The target, the addiction module toxin RelE from an unclassified Pedobacter, had this sequence: MFVLKPTNQFNKDVRLMKKHSTKNADFIKDFLFKLEIDGAVGIEKKYRPHKLIGNYNNNWEAHIKPDLLIIWFEVTEEREKILLRVGTHSDLF

The starting binder was a 124-residue nanobody: QVQLVESGGGLVQAGGSLRLSCAASRRVRNSLSMAWFRQAPGKEREFVAKISILFDDTTYGDSVKGRFTISRDNAEYLVYLQMDSLKPEDTAVYYCAASRGLSPGVSAEGYEYWGQGTQVTVSS

Predicted structure:
Amino acid sequence: MFVLKPTNQFNKDVRLMKKHSTKNADFIKDFLFKLEIDGAVGIEKKYRPHKLIGNYNNNWEAHIKPDLLIIWFEVTEEREKILLRVGTHSDLF
Amino acid sequence: QVQLVESGGGLVQAGGSLRLSCAASRRVRNSLSMAWFRQAPGKEREFVAKISILFDDTTYGDSVKGRFTISRDNAEYLVYLQMDSLKPEDTAVYYCAASRGLSPGVSAEGYEYWGQGTQVTVSS
């Protein structure tokens, strides 16, 4: 089991998503339950989890839906995951 | 090392209202769930209400549903318990609790951080 630590920006992203789509907020919640229990390695392939490159070492991205993305940072020594962003491609990029 | 501090307890007549507050220290502010529990003399600690920090989903114990409302203030790191239509059986010490987990459940064992408690007394 992993410890999830949302950033302030992640909290804002979730609140915005909840206002615009309760259904998408539920998808985010279900994904986070799986991430807490199974970690990034245990995430199902349908979410297309992968590591980001560059100055974002240990940053991961997954597709909760085709245009619903979540980005987090792996703190490998601590079994912690820092939740960075969640939203549509347009929201995040 | 006090990590959660409750306030707002006191004496109130049946049918009255009180609002409890719980202030979280910086260390506890990364918790994903917060809850209220209560304990009457000679009884086991009872779940009252919980709130998800990310989603603001709420859950209530059957005995308080419809009368109590849990809420929070993100900017102030405060959690509230609004208690309306109070009954003598609501008399207890009320505890604020916090968990690092997304869904710690309704058992006290799911919560890592606890306040000292605040007394609520409801007279008939």

The site was a largely helical face of RelE, running from F10 to E36, together with the strand carrying L4, K5 and P6. The nanobody approached it with L32 from CDR1, L54, F55 and D57 from CDR2, and L102 and S103 from CDR3. Residues are numbered sequentially along each chain, without an antibody numbering scheme. All structures and outcomes here were computed, and none was measured. Each mutant was compared with the template, the best design up to that point.

The first mutant combined L54S, F55Y and L102R. L54 had packed on target P6 and F10, while F55 lay against target V14, I28, K29 and L32, its backbone hydrogen-bonded to K18. L102 had covered target L4, L32, F33 and E36, with a backbone hydrogen bond to the last. Predicted affinity was far lower. No reliable pose emerged, perhaps because three hydrophobic contacts had gained polar groups at once.

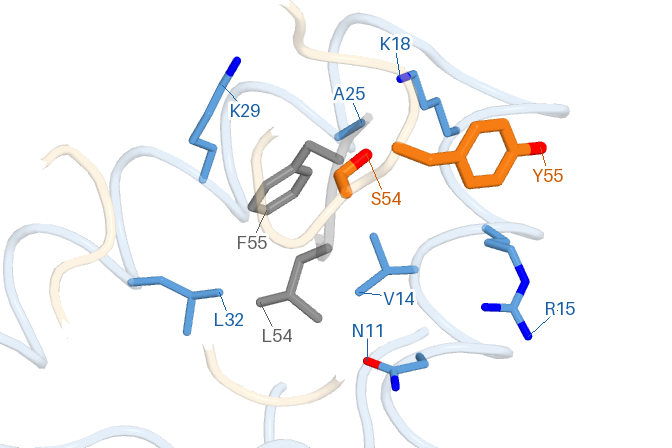
F55Y and L54S laid onto the template's pose near target V14, K18 and L32, with old side chains gray, new ones orange and target residues blue. These views use one predicted model apiece and draw its polar contacts as dashes; the discussion ignores those that don't recur across predictions.

Next came F55T, G101H and L102A, replacing the same phenylalanine and leucine, plus a glycine that grazed target E36. The calculation strongly disfavored this mutant and could not place it confidently. Threonine and alanine probably left too much nonpolar target surface uncovered.

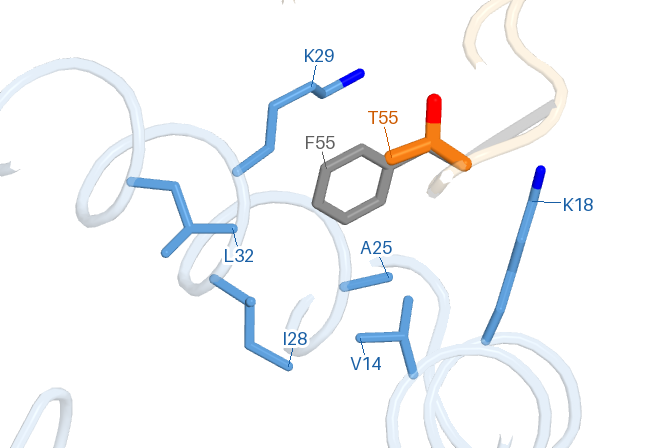
F55T laid onto the template's pose among target V14, I28, K29 and L32.

L32N, D56H and D57I changed the binder's contact with target P6, a faint touch on K18 and a salt bridge to K29, respectively. The mutant ranked far lower, with no dependable pose. Isoleucine cannot pair with a lysine's charge, and asparagine is a poor partner for a proline ring, so either could have contributed.

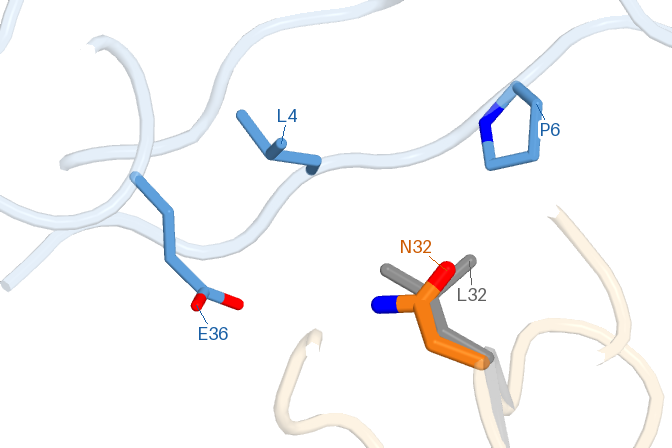
L32N laid onto the template's pose near target L4, P6 and E36.

L54I, F55Y and G101A made modest changes to the residues facing target P6 and F10, the patch around V14, and E36. Together they were predicted to destabilize the complex severely. The binding mode became uncertain. One possibility is that the patch had no room for tyrosine's hydroxyl, though that mutation was not tested alone.

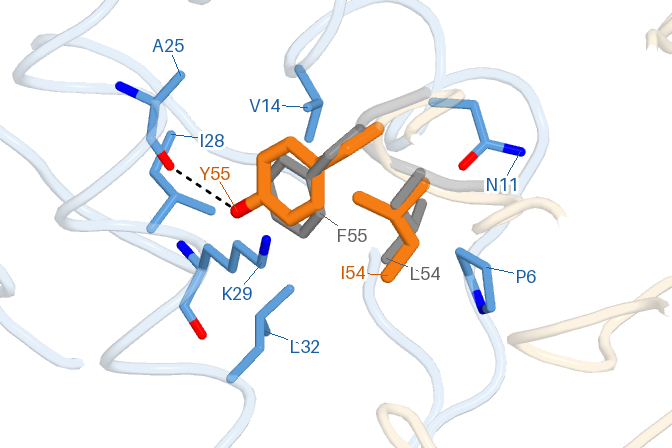
F55Y and L54I beside target P6, V14, I28 and L32.

N30D and S107R altered two residues without steady target contacts. Predicted affinity was essentially unchanged, and the starting design remained the template. Neither new side chain engaged the target, and a salt bridge that appeared between binder D56 and target K18 brought no evident net benefit.

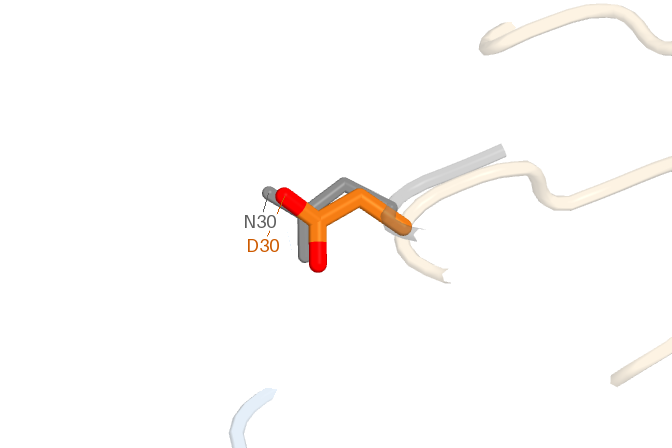
N30D, with no target residue near enough to draw.

L54F, F55L and D56G rewrote the CDR2 stretch that touched target P6, F10, the V14 patch and K18. A large reduction in affinity was expected. No convincing pose was found, which suggested that hydrophobicity alone was insufficient, although glycine may also have loosened the loop.

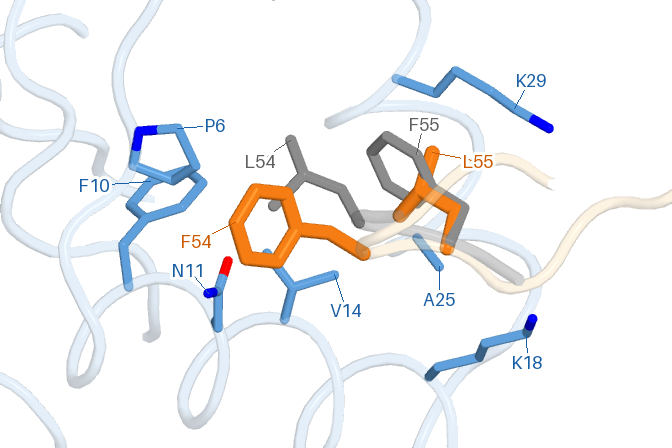
F55L and L54F laid onto the template's pose near target P6, F10, V14 and K29.

L54I was then combined with G101R and S103R. The old residues had packed on target P6 and F10, brushed E36 and rested on F33, respectively. This mutant ranked higher and became the template. I54 packed on target P6 and V14, R101 reached M1, and R103 kept the contact with F33. The arginines may have offered more packing surface and favorable charge near target E36, but the credit could not be divided. Since isoleucine was acceptable here, F55Y or G101A looked more responsible for the earlier loss with L54I.

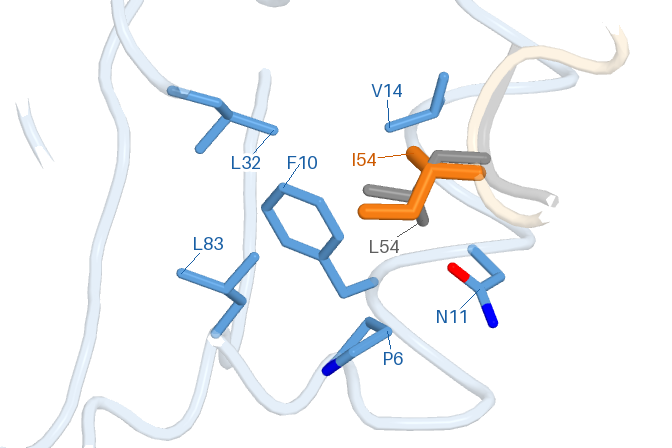
L54I among target P6, F10, N11 and V14.

I54S, F55I and R101K followed, at residues contacting target P6 and V14, the patch between V14 and L32, and M1. Predicted affinity fell steeply, and the mutant had no well-defined pose. Losing both the branched side chain and the aromatic ring probably stripped CDR2 of much of its packing.

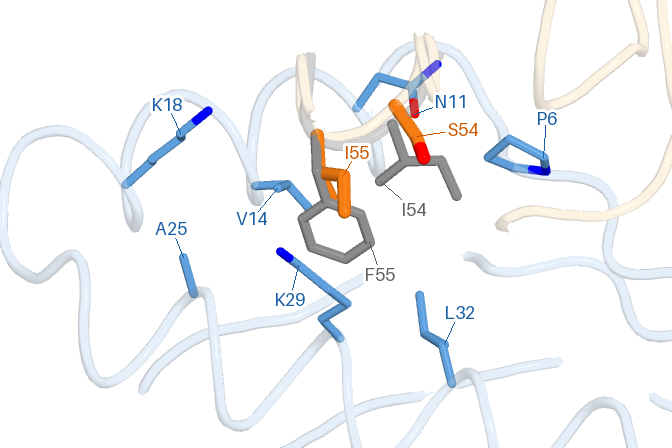
F55I and I54S laid onto the template's pose near target P6, V14, K29 and L32.

N30D returned with P104V, neither position having had a steady contact. The calculation favored the pair, and both were carried forward. D30 lightly touched target K5, a suitable partner for an acid. V104 made no lasting contact, but the backbone of neighboring R103 gained a hydrogen bond to target E36. Removing the proline may have let CDR3 settle differently.

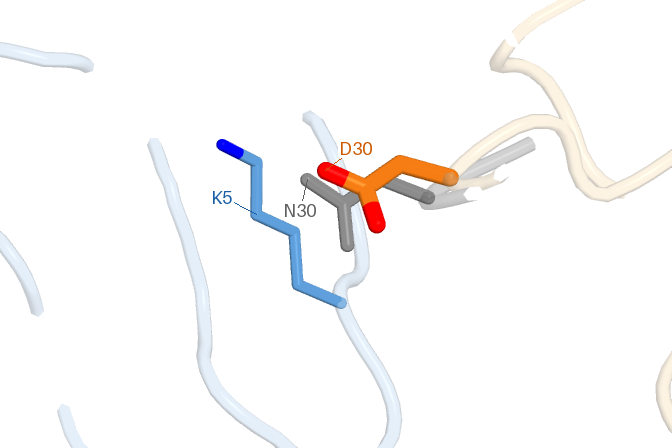
N30D beside target K5.

R100Y, R101N and R103A removed three binder arginines. R100 had skimmed target V3 and E36, R101 now packed on E36, and R103 lay on F33 with its backbone bonded to E36. The mutations were expected to reduce affinity. Yet N101 hydrogen-bonded to target E36 and the F2 backbone, Y100 brushed V3, L4 and E36, and A103 kept both of that position's contacts. The contacts did not explain the decline, though lost positive charge near E36 might.

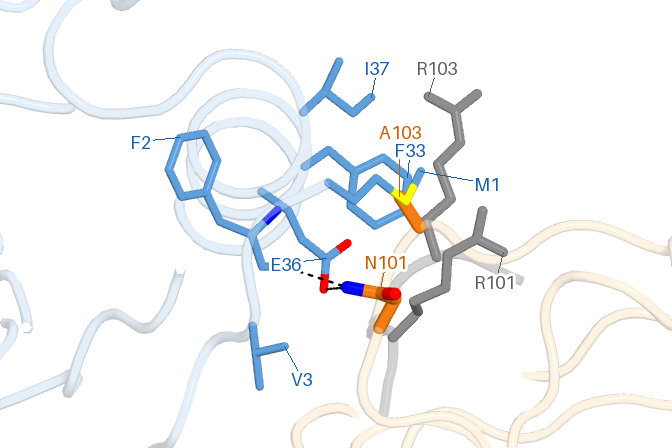
R101N and R103A near target M1, F2, F33 and E36.

I54Y, D57E and R103L changed the residues meeting target P6 and V14, K29, and F33 and E36. This combination was heavily disfavored by the calculation, which yielded no trustworthy pose. Tyrosine may have been too bulky, or glutamate too long to preserve the salt bridge's geometry.

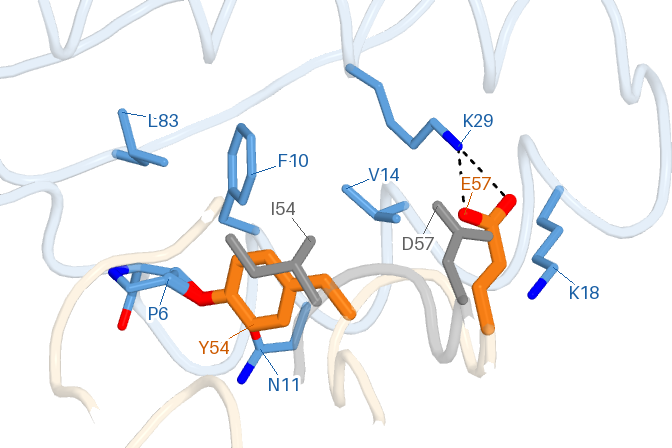
I54Y and D57E near target P6, F10, V14 and K29.

D30E, D57W and R100N replaced a light contact with target K5, the salt bridge to K29 and glancing contacts with V3 and E36. Predicted affinity was much lower. E30 formed a salt bridge with K5 and N100 still grazed E36, but W57 merely packed against K29. Losing that charge pair was a plausible cause, for which the new bridge did not compensate.

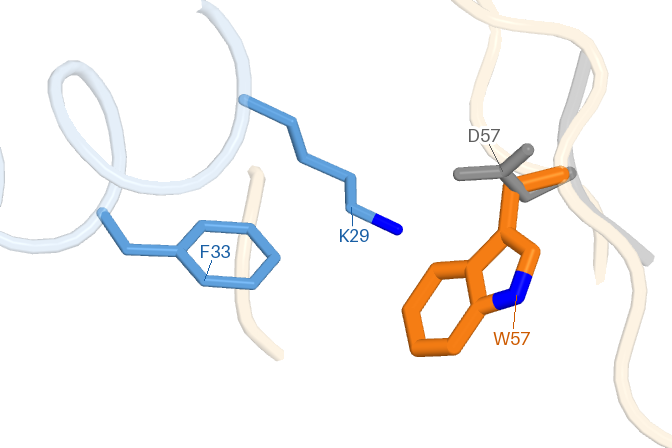
D57W beside target K29 and F33.

L102P and R103D altered two residues that packed on target F33 and bonded to E36 through their backbones, with L102 also touching target L32. The mutant ranked about level with the template and was not kept. Both hydrogen bonds and both F33 contacts disappeared, and binder L32 left target L4. However, P102 packed on target L4 and L32, D103 grazed K29, binder R101 formed a salt bridge with E36, and F55 added a contact with target A25. Binder R72 also came near the like-charged target R15. These gains and losses apparently balanced.

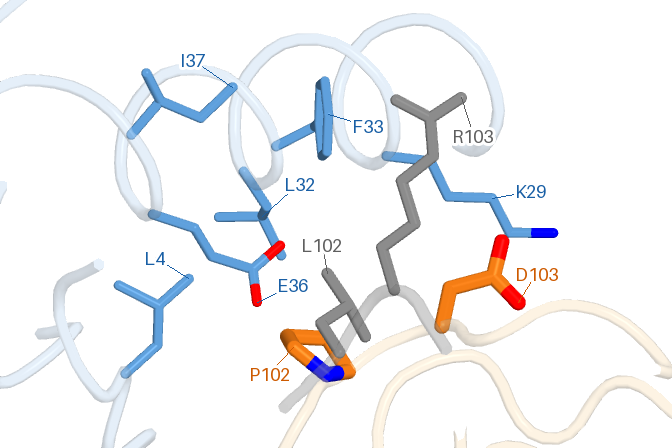
L102P and R103D near target L4, L32, F33 and E36.

Another mutant carried S33I, R100K and E112S, of which only the arginine had touched the target, lightly, at V3 and E36. The set was predicted to stabilize the complex and became the template. K100 just reached E36, I33 and S112 made no steady contacts, and binder L32 lost its packing on target L4. Nothing at the interface accounted for the gain, so an effect on loop shape or overall charge was only a guess.

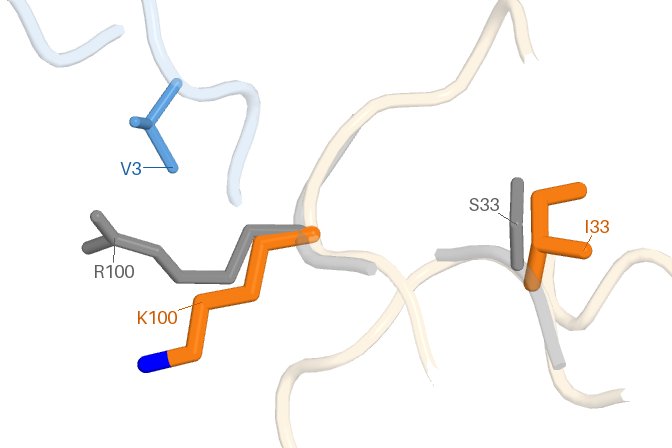
R100K and S33I, with target V3.

S31A, I53V and Y111F each trimmed a side chain that had no persistent target contact. Affinity was expected to stay about the same, and the template was retained. The replacements also stayed clear of the target, consistent with their small effect.

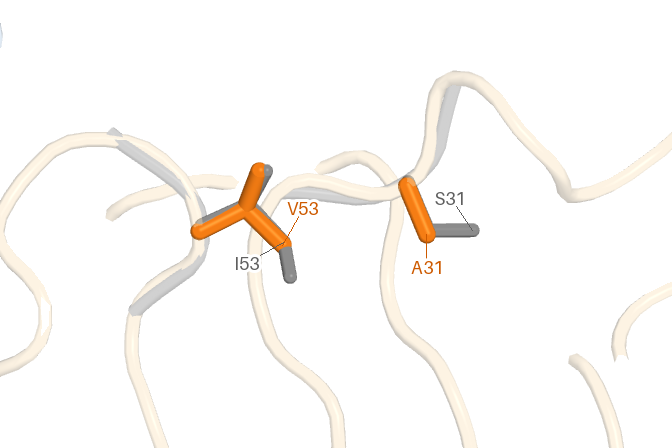
I53V and S31A, with no target residue near enough to draw.

I54T, F55N and L102V shrank the residues covering target P6 and V14, the patch between V14 and L32, and L32 and F33. The result ranked far below the template and could not be positioned with confidence. Polar side chains in CDR2 were probably ill suited to this greasy surface.

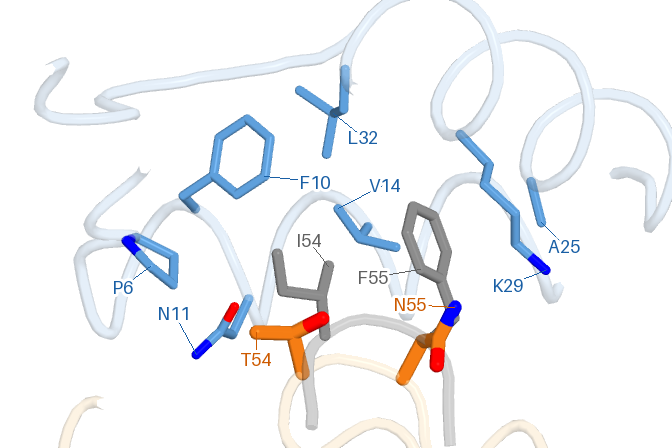
F55N and I54T laid onto the template's pose near target P6, V14, K29 and L32.

I54L and V104P restored two starting residues, alongside V106N. I54 had packed on target P6 and V14, whereas neither valine had a steady contact. Predicted affinity was lower. L54 touched target P6, F10 and N11 but not V14, P104 and N106 stayed off the target, and R103 lost its backbone bond to E36. That bond had appeared when the proline was removed, supporting the idea that proline constrained the loop unhelpfully.

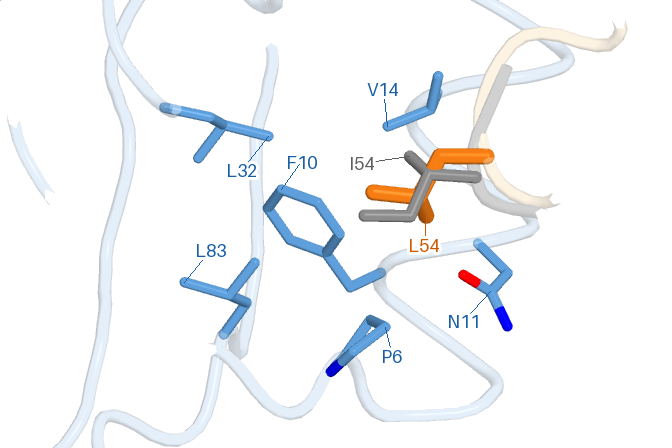
I54L among target P6, F10, N11 and V14.

The same two reversions were also combined with R101L, at an arginine that by then only brushed target M1 and E36. The calculation predicted marked destabilization. L54 shifted as before and R103 again lost its hydrogen bond. L101 packed on target E36, while binder K100 packed on V3 and came close to the like-charged K5. That repulsion and a leucine against a carboxylate may explain the steeper fall.

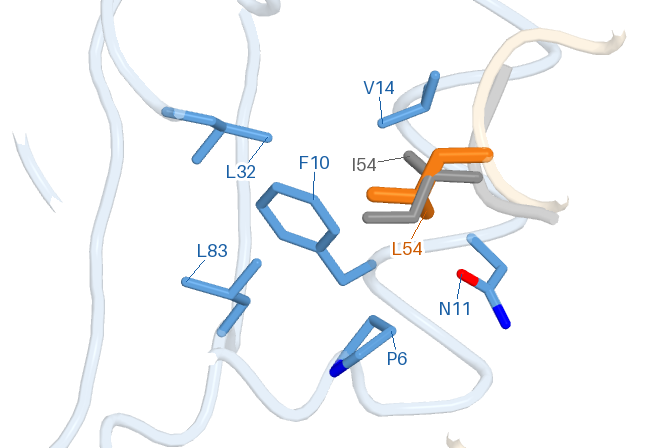
I54L with target P6, F10, V14 and L32.

The best design overall was therefore the template that acquired S33I, R100K and E112S, on top of L54I, G101R, S103R, N30D and P104V. It ranked far higher than the start, with a moderately confident predicted interface in which D30 formed a salt bridge with target K5. Its sequence was: QVQLVESGGGLVQAGGSLRLSCAASRRVRDSLIMAWFRQAPGKEREFVAKISIIFDDTTYGDSVKGRFTISRDNAEYLVYLQMDSLKPEDTAVYYCAASKRLRVGVSAEGYSYWGQGTQVTVSS

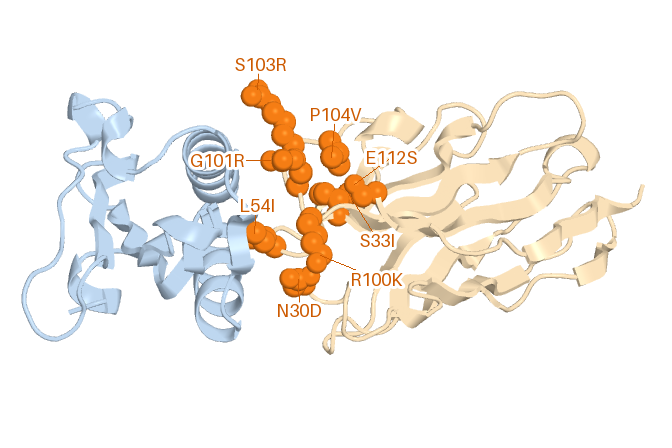
The whole final complex, with the target pale blue, the binder pale orange and side chains that differ from the start as orange spheres.

For this face of RelE, the predictions favored a hydrophobic center flanked by charge pairs. Binder F55 covered target V14, I28, K29 and L32, and every mutant replacing it lost a confident pose, although all carried other mutations. Beside it, a medium aliphatic residue at 54, isoleucine in the best design, shared target P6 with binder L32. Position 102 suited a nonpolar side chain against target L32, either leucine or, with D103, proline. At the edges, the calculation favored designs with aspartates at 57 and 30 facing target K29 and K5, and basic residues at 100, 101 and 103 around E36 and F33. The combinations it disfavored replaced F55 or D57, put polar or aromatic residues at 54, removed CDR3's positive charges wholesale, or brought back leucine at 54 together with proline at 104.